Sequence variants of a minibinder against an ABM domain-containing protein

The target is an ABM domain-containing protein from Actinomycetes.

Target sequence: MSYCAEIVRFTLADSDVDTFLARRQDAIKEVKAAHPKLWSVPMCSRRADGRWVDVWIYETEEAAKTANADAANLPKFLAMVELLDNLDIEATHMPAGAVSPL

Starting binder sequence: SLDEEAVKILLEYFREFVKKNPKEREQILEAAEKALSGEISGDEGKKQVISILSKANKAGRVLAFLFASAVGFFGLDPLDLLQEMKNVALNPDN

Here is the predicted structure of the unmutated complex.
Amino acid sequence: MSYCAEIVRFTLADSDVDTFLARRQDAIKEVKAAHPKLWSVPMCSRRADGRWVDVWIYETEEAAKTANADAANLPKFLAMVELLDNLDIEATHMPAGAVSPL
Amino acid sequence: SLDEEAVKILLEYFREFVKKNPKEREQILEAAEKALSGEISGDEGKKQVISILSKANKAGRVLAFLFASAVGFFGLDPLDLLQEMKNVALNPDN
């Protein structure tokens, strides 16, 4: 069994950061309620070059695909996305052995 | 299939977008043509279209997500998607 870790990269205006983080909290709740197999949203961090990395992990690739296909129906998720520029999305395979305790 | 549904949703949103945004329509057509002709790679064409969409407006940012997801998450070929988007942009009322 392996998780699907969705790696999202984007740019974000400095003035939008607080709004983005507030909308992200609402989006996580919305997605978790609609897609209970959202497993973990462990990090959202800014690189030295100013680009952001946000990681969303689903229990399975199928769950991740289902959630991404439903995204247009999720208004709080879309409200978060509306702030993001230069989006790049990468699906990765995360084996269960890669899960670290902390 | 979920990948066919993702493409359908992307193209439906894109059709409405180009009807309302003629300047961005022309910029996207230019980027798609460069990628389809081989002047730039499909991945570079995708990046340019995402940049145009992201800078346009809120609807463009949603479209940028749908396109990025179709390629990066559903594994769809960016050249195939750029061809479909070009076809829509040339005849948005069809």

All structures and outcomes here are computed rather than measured, with each mutation judged by how a model scores the predicted interface.

1. S54R is predicted to be harmful. The binder's Ser54 rests against target Asp85 and hydrogen-bonds to the backbone of Asn86. Arginine trades that bond for a salt bridge with Asp85, while binder Lys46 and Ile50 lose hold of target Asp88 and Asn86. The long side chain may unsettle this part of helix 3, so serine stays.

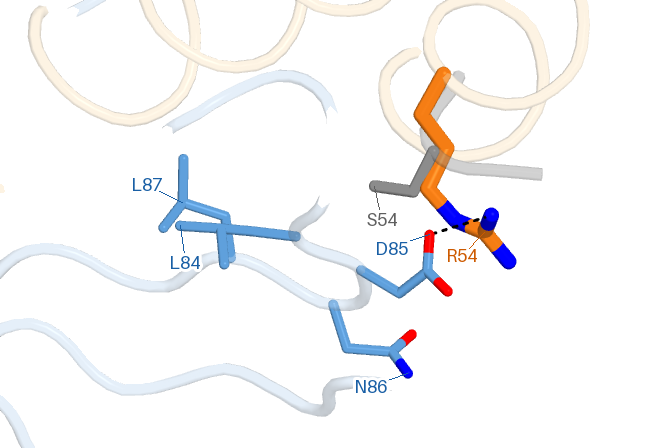
S54R beside target Asp85 and Asn86, with the old side chain in gray, the new one in orange and target residues in blue. In every panel, a dashed line is a polar contact in that particular model; the text follows the consensus of the predictions, so the two can differ.

2. F65T with S69M is inferior to the starting design by the score. In binder helix 4, Phe65 covers a hydrophobic patch of target Ala71, Phe77, Val81, Leu87 and Ile89, and threonine reaches only part of it. Met69 extends into the patch but gives up Ser69's hydrogen bond to target Asn68. Either change could be responsible, and neither is kept.

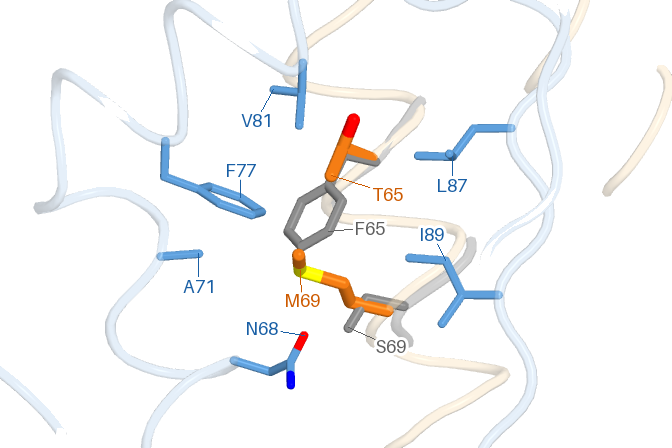
F65T and S69M among target Asn68, Ala71, Phe77, Val81, Leu87 and Ile89.

3. With L66F, the binder is predicted to bind much more tightly. Leu66 has no consistent partner, whereas phenylalanine reaches target Ala72, probably burying nonpolar surface that leucine leaves open. Binder Asp3 also gains a salt bridge to target Lys65, although binder Val62 parts from target Leu78. This variant becomes the best design so far.

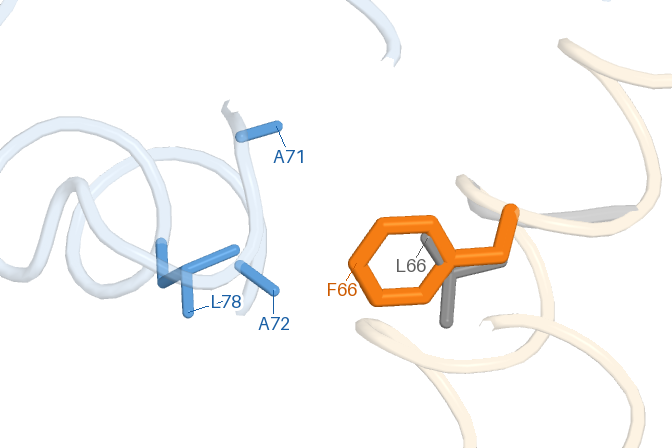
L66F near target Ala71, Ala72 and Leu78.

4. A68L is predicted to be harmless, but brings no gain. Alanine and leucine both lie against target Leu87 and Ile89, so the extra bulk finds no new partner. A few contacts elsewhere lapse, including the salt bridge from binder Lys46 to target Asp88, without an evident cost. Alanine is retained.

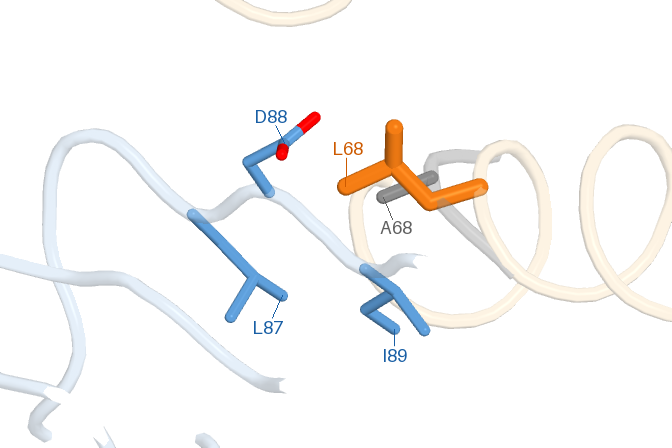
A68L alongside target Leu87, Asp88 and Ile89.

5. By the score, R61Y is far inferior to the best design so far. The binder's Arg61 lies along target Glu82, hydrogen-bonds to its backbone and forms a salt bridge with Asp85. Tyrosine touches target Leu78 and Glu82 but makes neither polar interaction, and binder Ser54 loses its contacts too. This acidic stretch seems to suit a positive charge better than a neutral ring, and Arg61 stays.

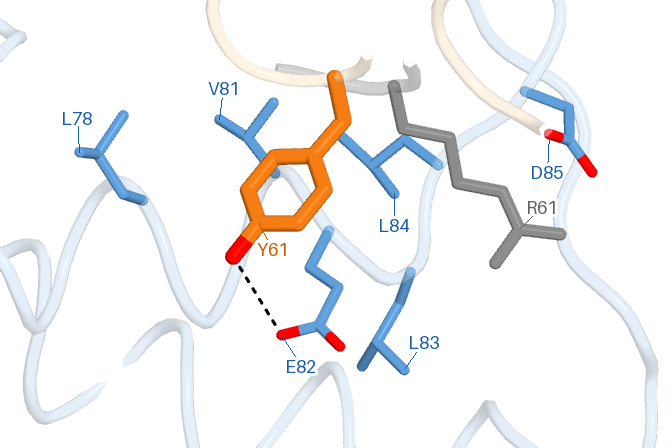
R61Y with target Leu78, Glu82 and Asp85.

6. Y13L leaves predicted binding about the same. Tyr13, in binder helix 1, leans on target Ala72, while leucine makes no lasting contact. That interaction appears dispensable, perhaps because binder Phe66 also covers Ala72. The mutation is not carried forward.

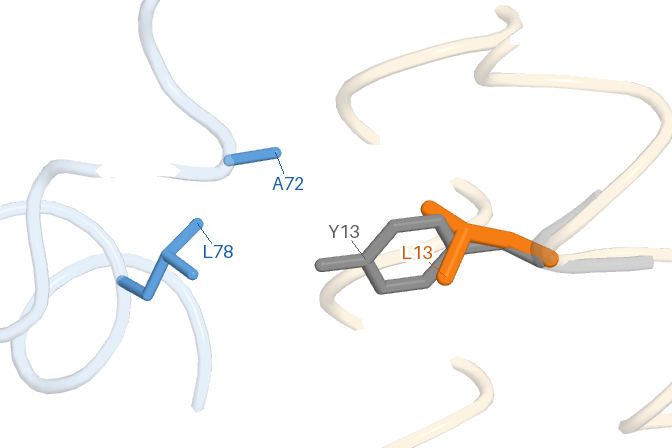
Y13L near target Ala72 and Leu78.

7. Together, R61M and S69Y are predicted to be very harmful. The model cannot place this variant reliably, so its contacts offer no explanation. On chemical grounds, methionine cannot replace Arg61's salt bridge to target Asp85, and tyrosine may be too large where Ser69 bonds to target Asn68. Both are dropped.

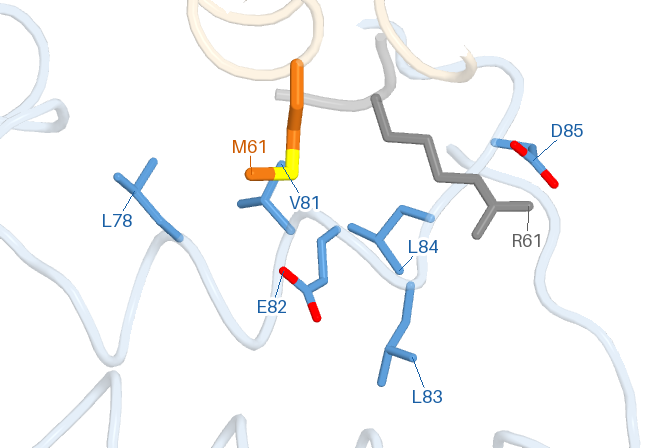
R61M with target Leu78 and the stretch from Val81 to Asp85.

8. The R61I variant is predicted to bind far more weakly. Isoleucine sits against target Val81 and Glu82, but its side chain can neither donate a hydrogen bond nor pair with Asp85. As with tyrosine, nonpolar contact seems a poor substitute for arginine's polar interactions. The best design so far is unchanged.

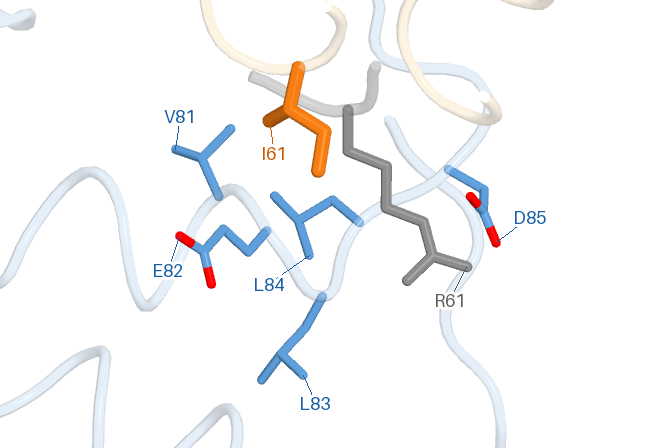
R61I beside target Val81, Glu82 and Asp85.

9. Combining R61S with F74Y is predicted to be harmful. Binder Ser61 preserves a hydrogen bond to the backbone of target Glu82 but lacks the salt bridge. Binder Tyr74 adds a bond to the backbone of target Lys65 while losing phenylalanine's contact with Asn68. Either hydrogen bond might explain why the setback is milder than with R61I. The pair is set aside.

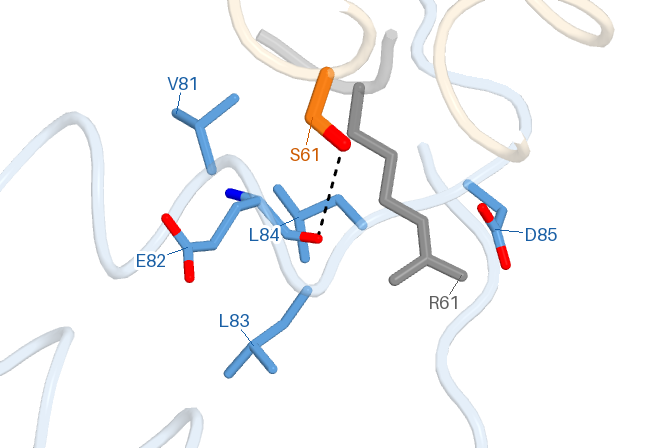
R61S along the target segment from Val81 to Asp85.

10. F66N is much inferior by the score. The small, polar asparagine fails to maintain the ring's contact with target Ala72, and binder Phe73 and Phe74 slip away from target Lys65 and Asn68, respectively. This supports the idea that binder position 66 needs a large hydrophobic group to reach the target. Phenylalanine stays.

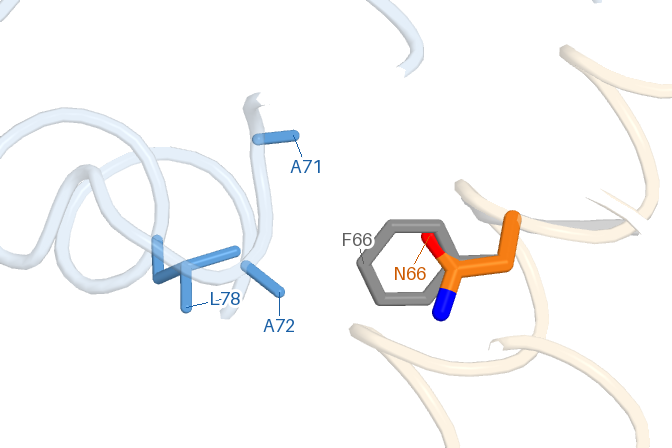
F66N facing target Ala71, Ala72 and Leu78.

11. With I9T and F66L, the design is predicted to bind more weakly. Binder residue 9 only grazes the target as either isoleucine or threonine, while the return to Leu66 removes a contact with target Ala72. Step 3 tests that exchange alone in the opposite direction, making the lost ring the likelier cause. Neither mutation is kept.

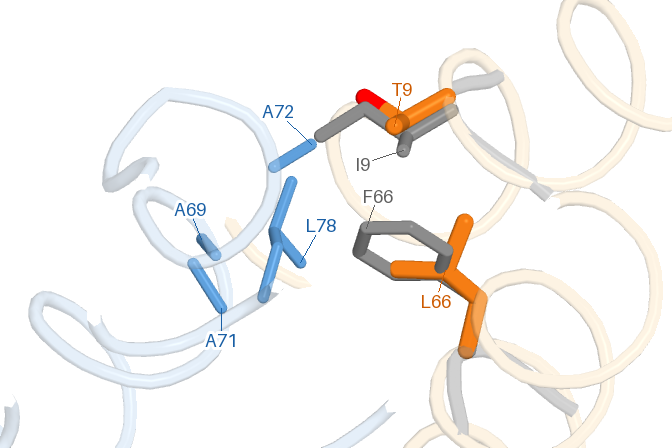
F66L and I9T with target Ala69, Ala71, Ala72 and Leu78.

12. R61Y paired with S69Y is predicted to be strongly harmful. No trustworthy binding arrangement emerges, so new contacts cannot be read. R61Y is already costly alone in step 5, and the effect of replacing Ser69, the partner of target Asn68, cannot be separated from it. The variant is discarded.

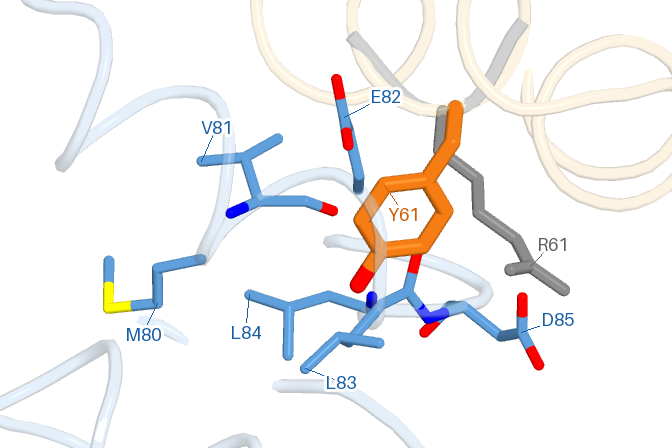
R61Y, with the variant laid onto the earlier design's pose, beside target Met80 to Asp85.

13. A64Y gives a design that is far inferior by the score. The binder's Ala64 only brushes target Leu87, whereas tyrosine presses against it and hydrogen-bonds to the backbones of target Leu84 and Asp85. Meanwhile, binder Ile50 and Ser54 lose their contacts with the same loop. The ring may wedge helix 3 away, a reminder that new bonds can come at the expense of existing ones. Alanine stays.

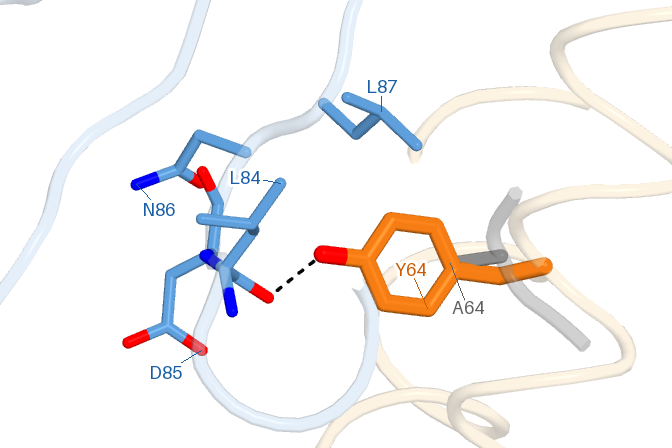
A64Y next to target Leu84, Asp85, Asn86 and Leu87.

14. D3E and F73V together are predicted to be very helpful. Binder Glu3 keeps the salt bridge to target Lys65 with a longer side chain. Binder Val73 still meets target Glu6, Lys65 and Asn68 but gives up the ring's contacts with Cys4, Ala64, Ile89 and Ala91, and binder Ile9 settles against target Ala69. Valine may relieve crowding, or glutamate may pair more comfortably; the contacts do not settle which. Both enter the best design so far.

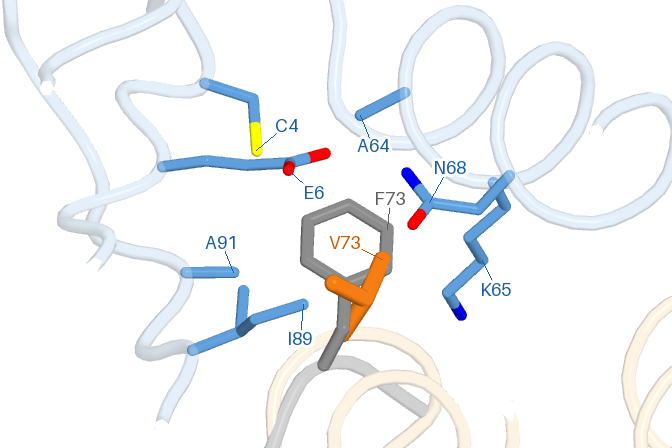
F73V amid target Cys4, Glu6, Ala64, Lys65, Asn68, Ile89 and Ala91.

15. Adding I9H and S69T is predicted to weaken binding. Binder His9 only skims target Ala69, and binder Thr69 lacks serine's hydrogen bond to target Asn68 despite keeping a hydroxyl. Binder Tyr13, Phe66 and Ala68 also lose some contact, suggesting a shift in fit that either mutation could cause. Both are rejected.

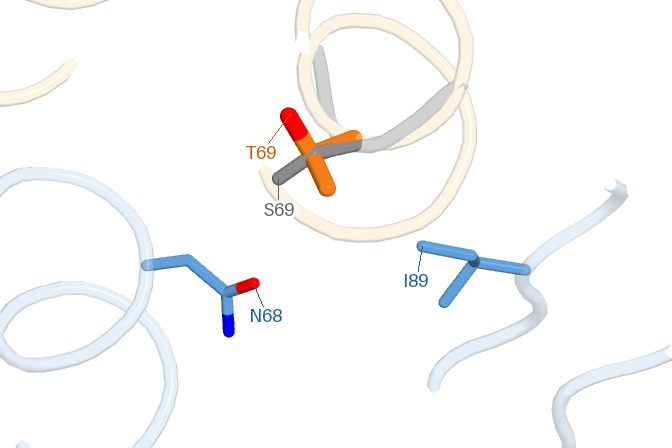
S69T with target Asn68 and Ile89.

16. F74M is neither superior nor inferior by the score. Methionine covers target Lys65, Asn68 and Ala69 just as phenylalanine does, so a sizeable hydrophobic side chain seems sufficient here, aromatic or not. The binder keeps Phe74.

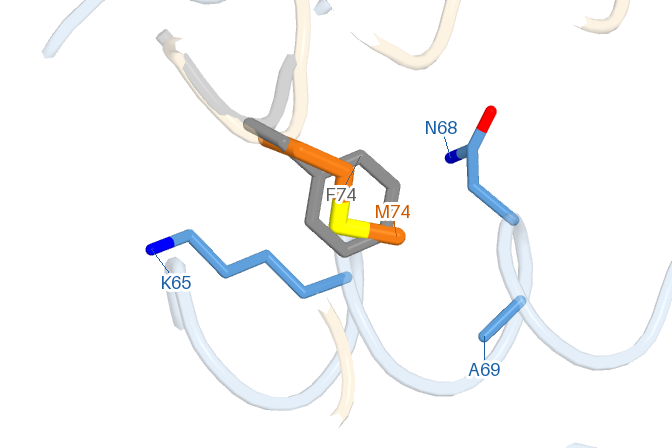
F74M against target Lys65, Asn68 and Ala69.

17. The pair I9T and A89I is predicted to be harmless. Binder Thr9 loses isoleucine's contact with target Ala69, and binder position 89, in helix 5, has no regular target partner in either form. This tolerance of threonine fits the reading that F66L causes the decline in step 11. With no gain, neither is adopted.

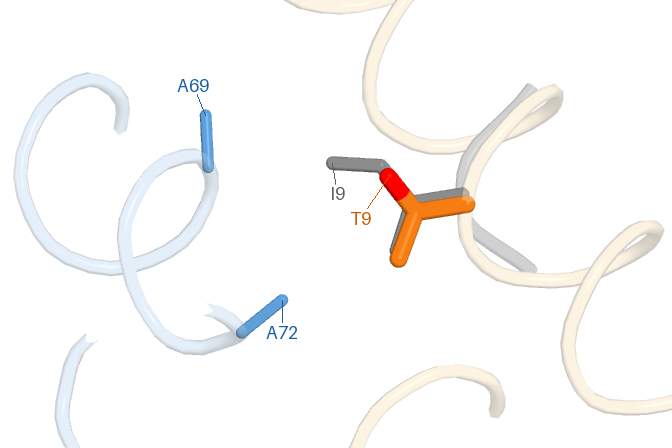
I9T near target Ala69 and Ala72.

18. A binder carrying L2S and R61F is predicted to bind much more weakly. Its Leu2 nestles against target Lys65 and Thr66, whereas serine makes only glancing contact. Binder Phe61 touches target Glu82, Leu83 and Leu84 but forfeits arginine's hydrogen bond and salt bridge. Earlier single mutations point to position 61, though L2S may contribute. Neither is carried forward.

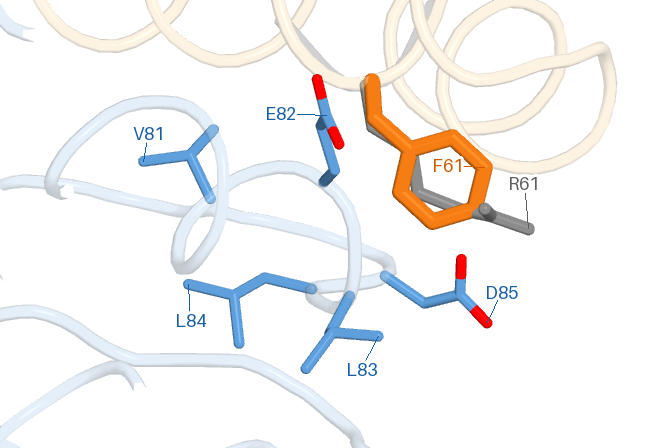
R61F beside target Glu82, Leu83, Leu84 and Asp85.

19. E3K with E84L makes little difference to predicted binding. Reversing the charge at binder position 3 removes the salt bridge to target Lys65, while binder position 84 makes no persistent contact before or after. The bridge therefore looks optional, which hints, without isolating it, that F73V matters more in step 14. These mutations are not kept.

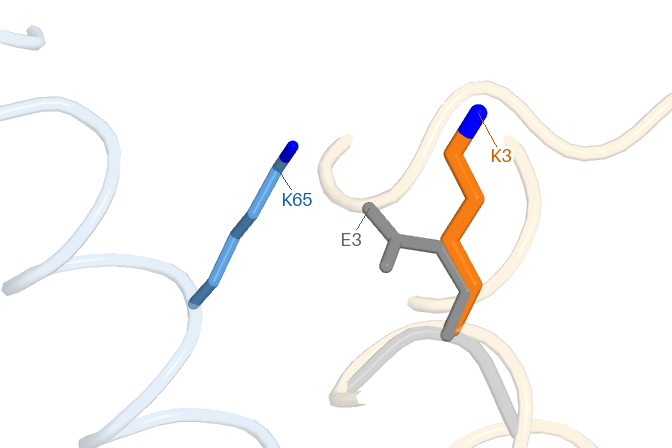
E3K with target Lys65.

The best design overall comes from step 14 and carries D3E, L66F and F73V. It is far superior to the start by the score, and its interface is predicted with confidence.

Final binder sequence: SLEEEAVKILLEYFREFVKKNPKEREQILEAAEKALSGEISGDEGKKQVISILSKANKAGRVLAFFFASAVGVFGLDPLDLLQEMKNVALNPDN

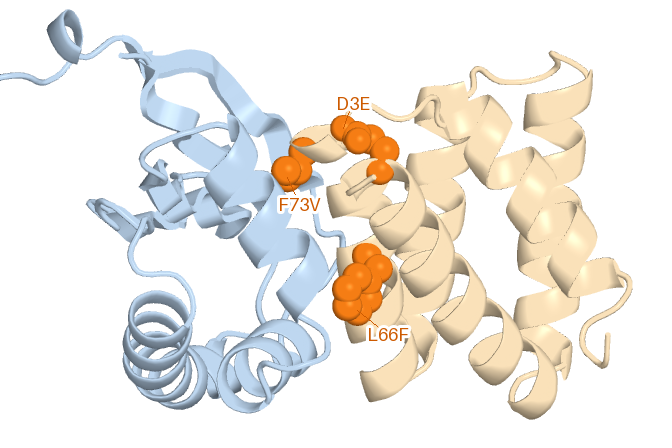
The final complex, with the target in pale blue, the binder in pale orange and the side chains changed by D3E, L66F and F73V as orange spheres.

Against this target, the predictions favor an interface carried mainly by binder helix 4. The clearest preferences are for arginine at position 61, bonding to the backbone of target Glu82 and pairing with Asp85, and phenylalanine at 66, covering target Ala71 and Ala72. Paired mutations suggest, less firmly, a large hydrophobic residue at 65 for the patch around target Phe77, a small hydrogen-bonding serine at 69 for target Asn68, and a compact valine at 73. Binder Gly72, never varied, adds a backbone hydrogen bond to target Ala91.

The predictions leave more freedom at binder position 74, which accepts phenylalanine or methionine, at 68, which accepts alanine or leucine, and at 3 and 13. They disfavor neutral replacements for Arg61, a smaller or polar residue at 66, and bulky side chains at 54 or 64, which appear to disturb the fit of helix 3 against the target loop around Asp85 and Asn86.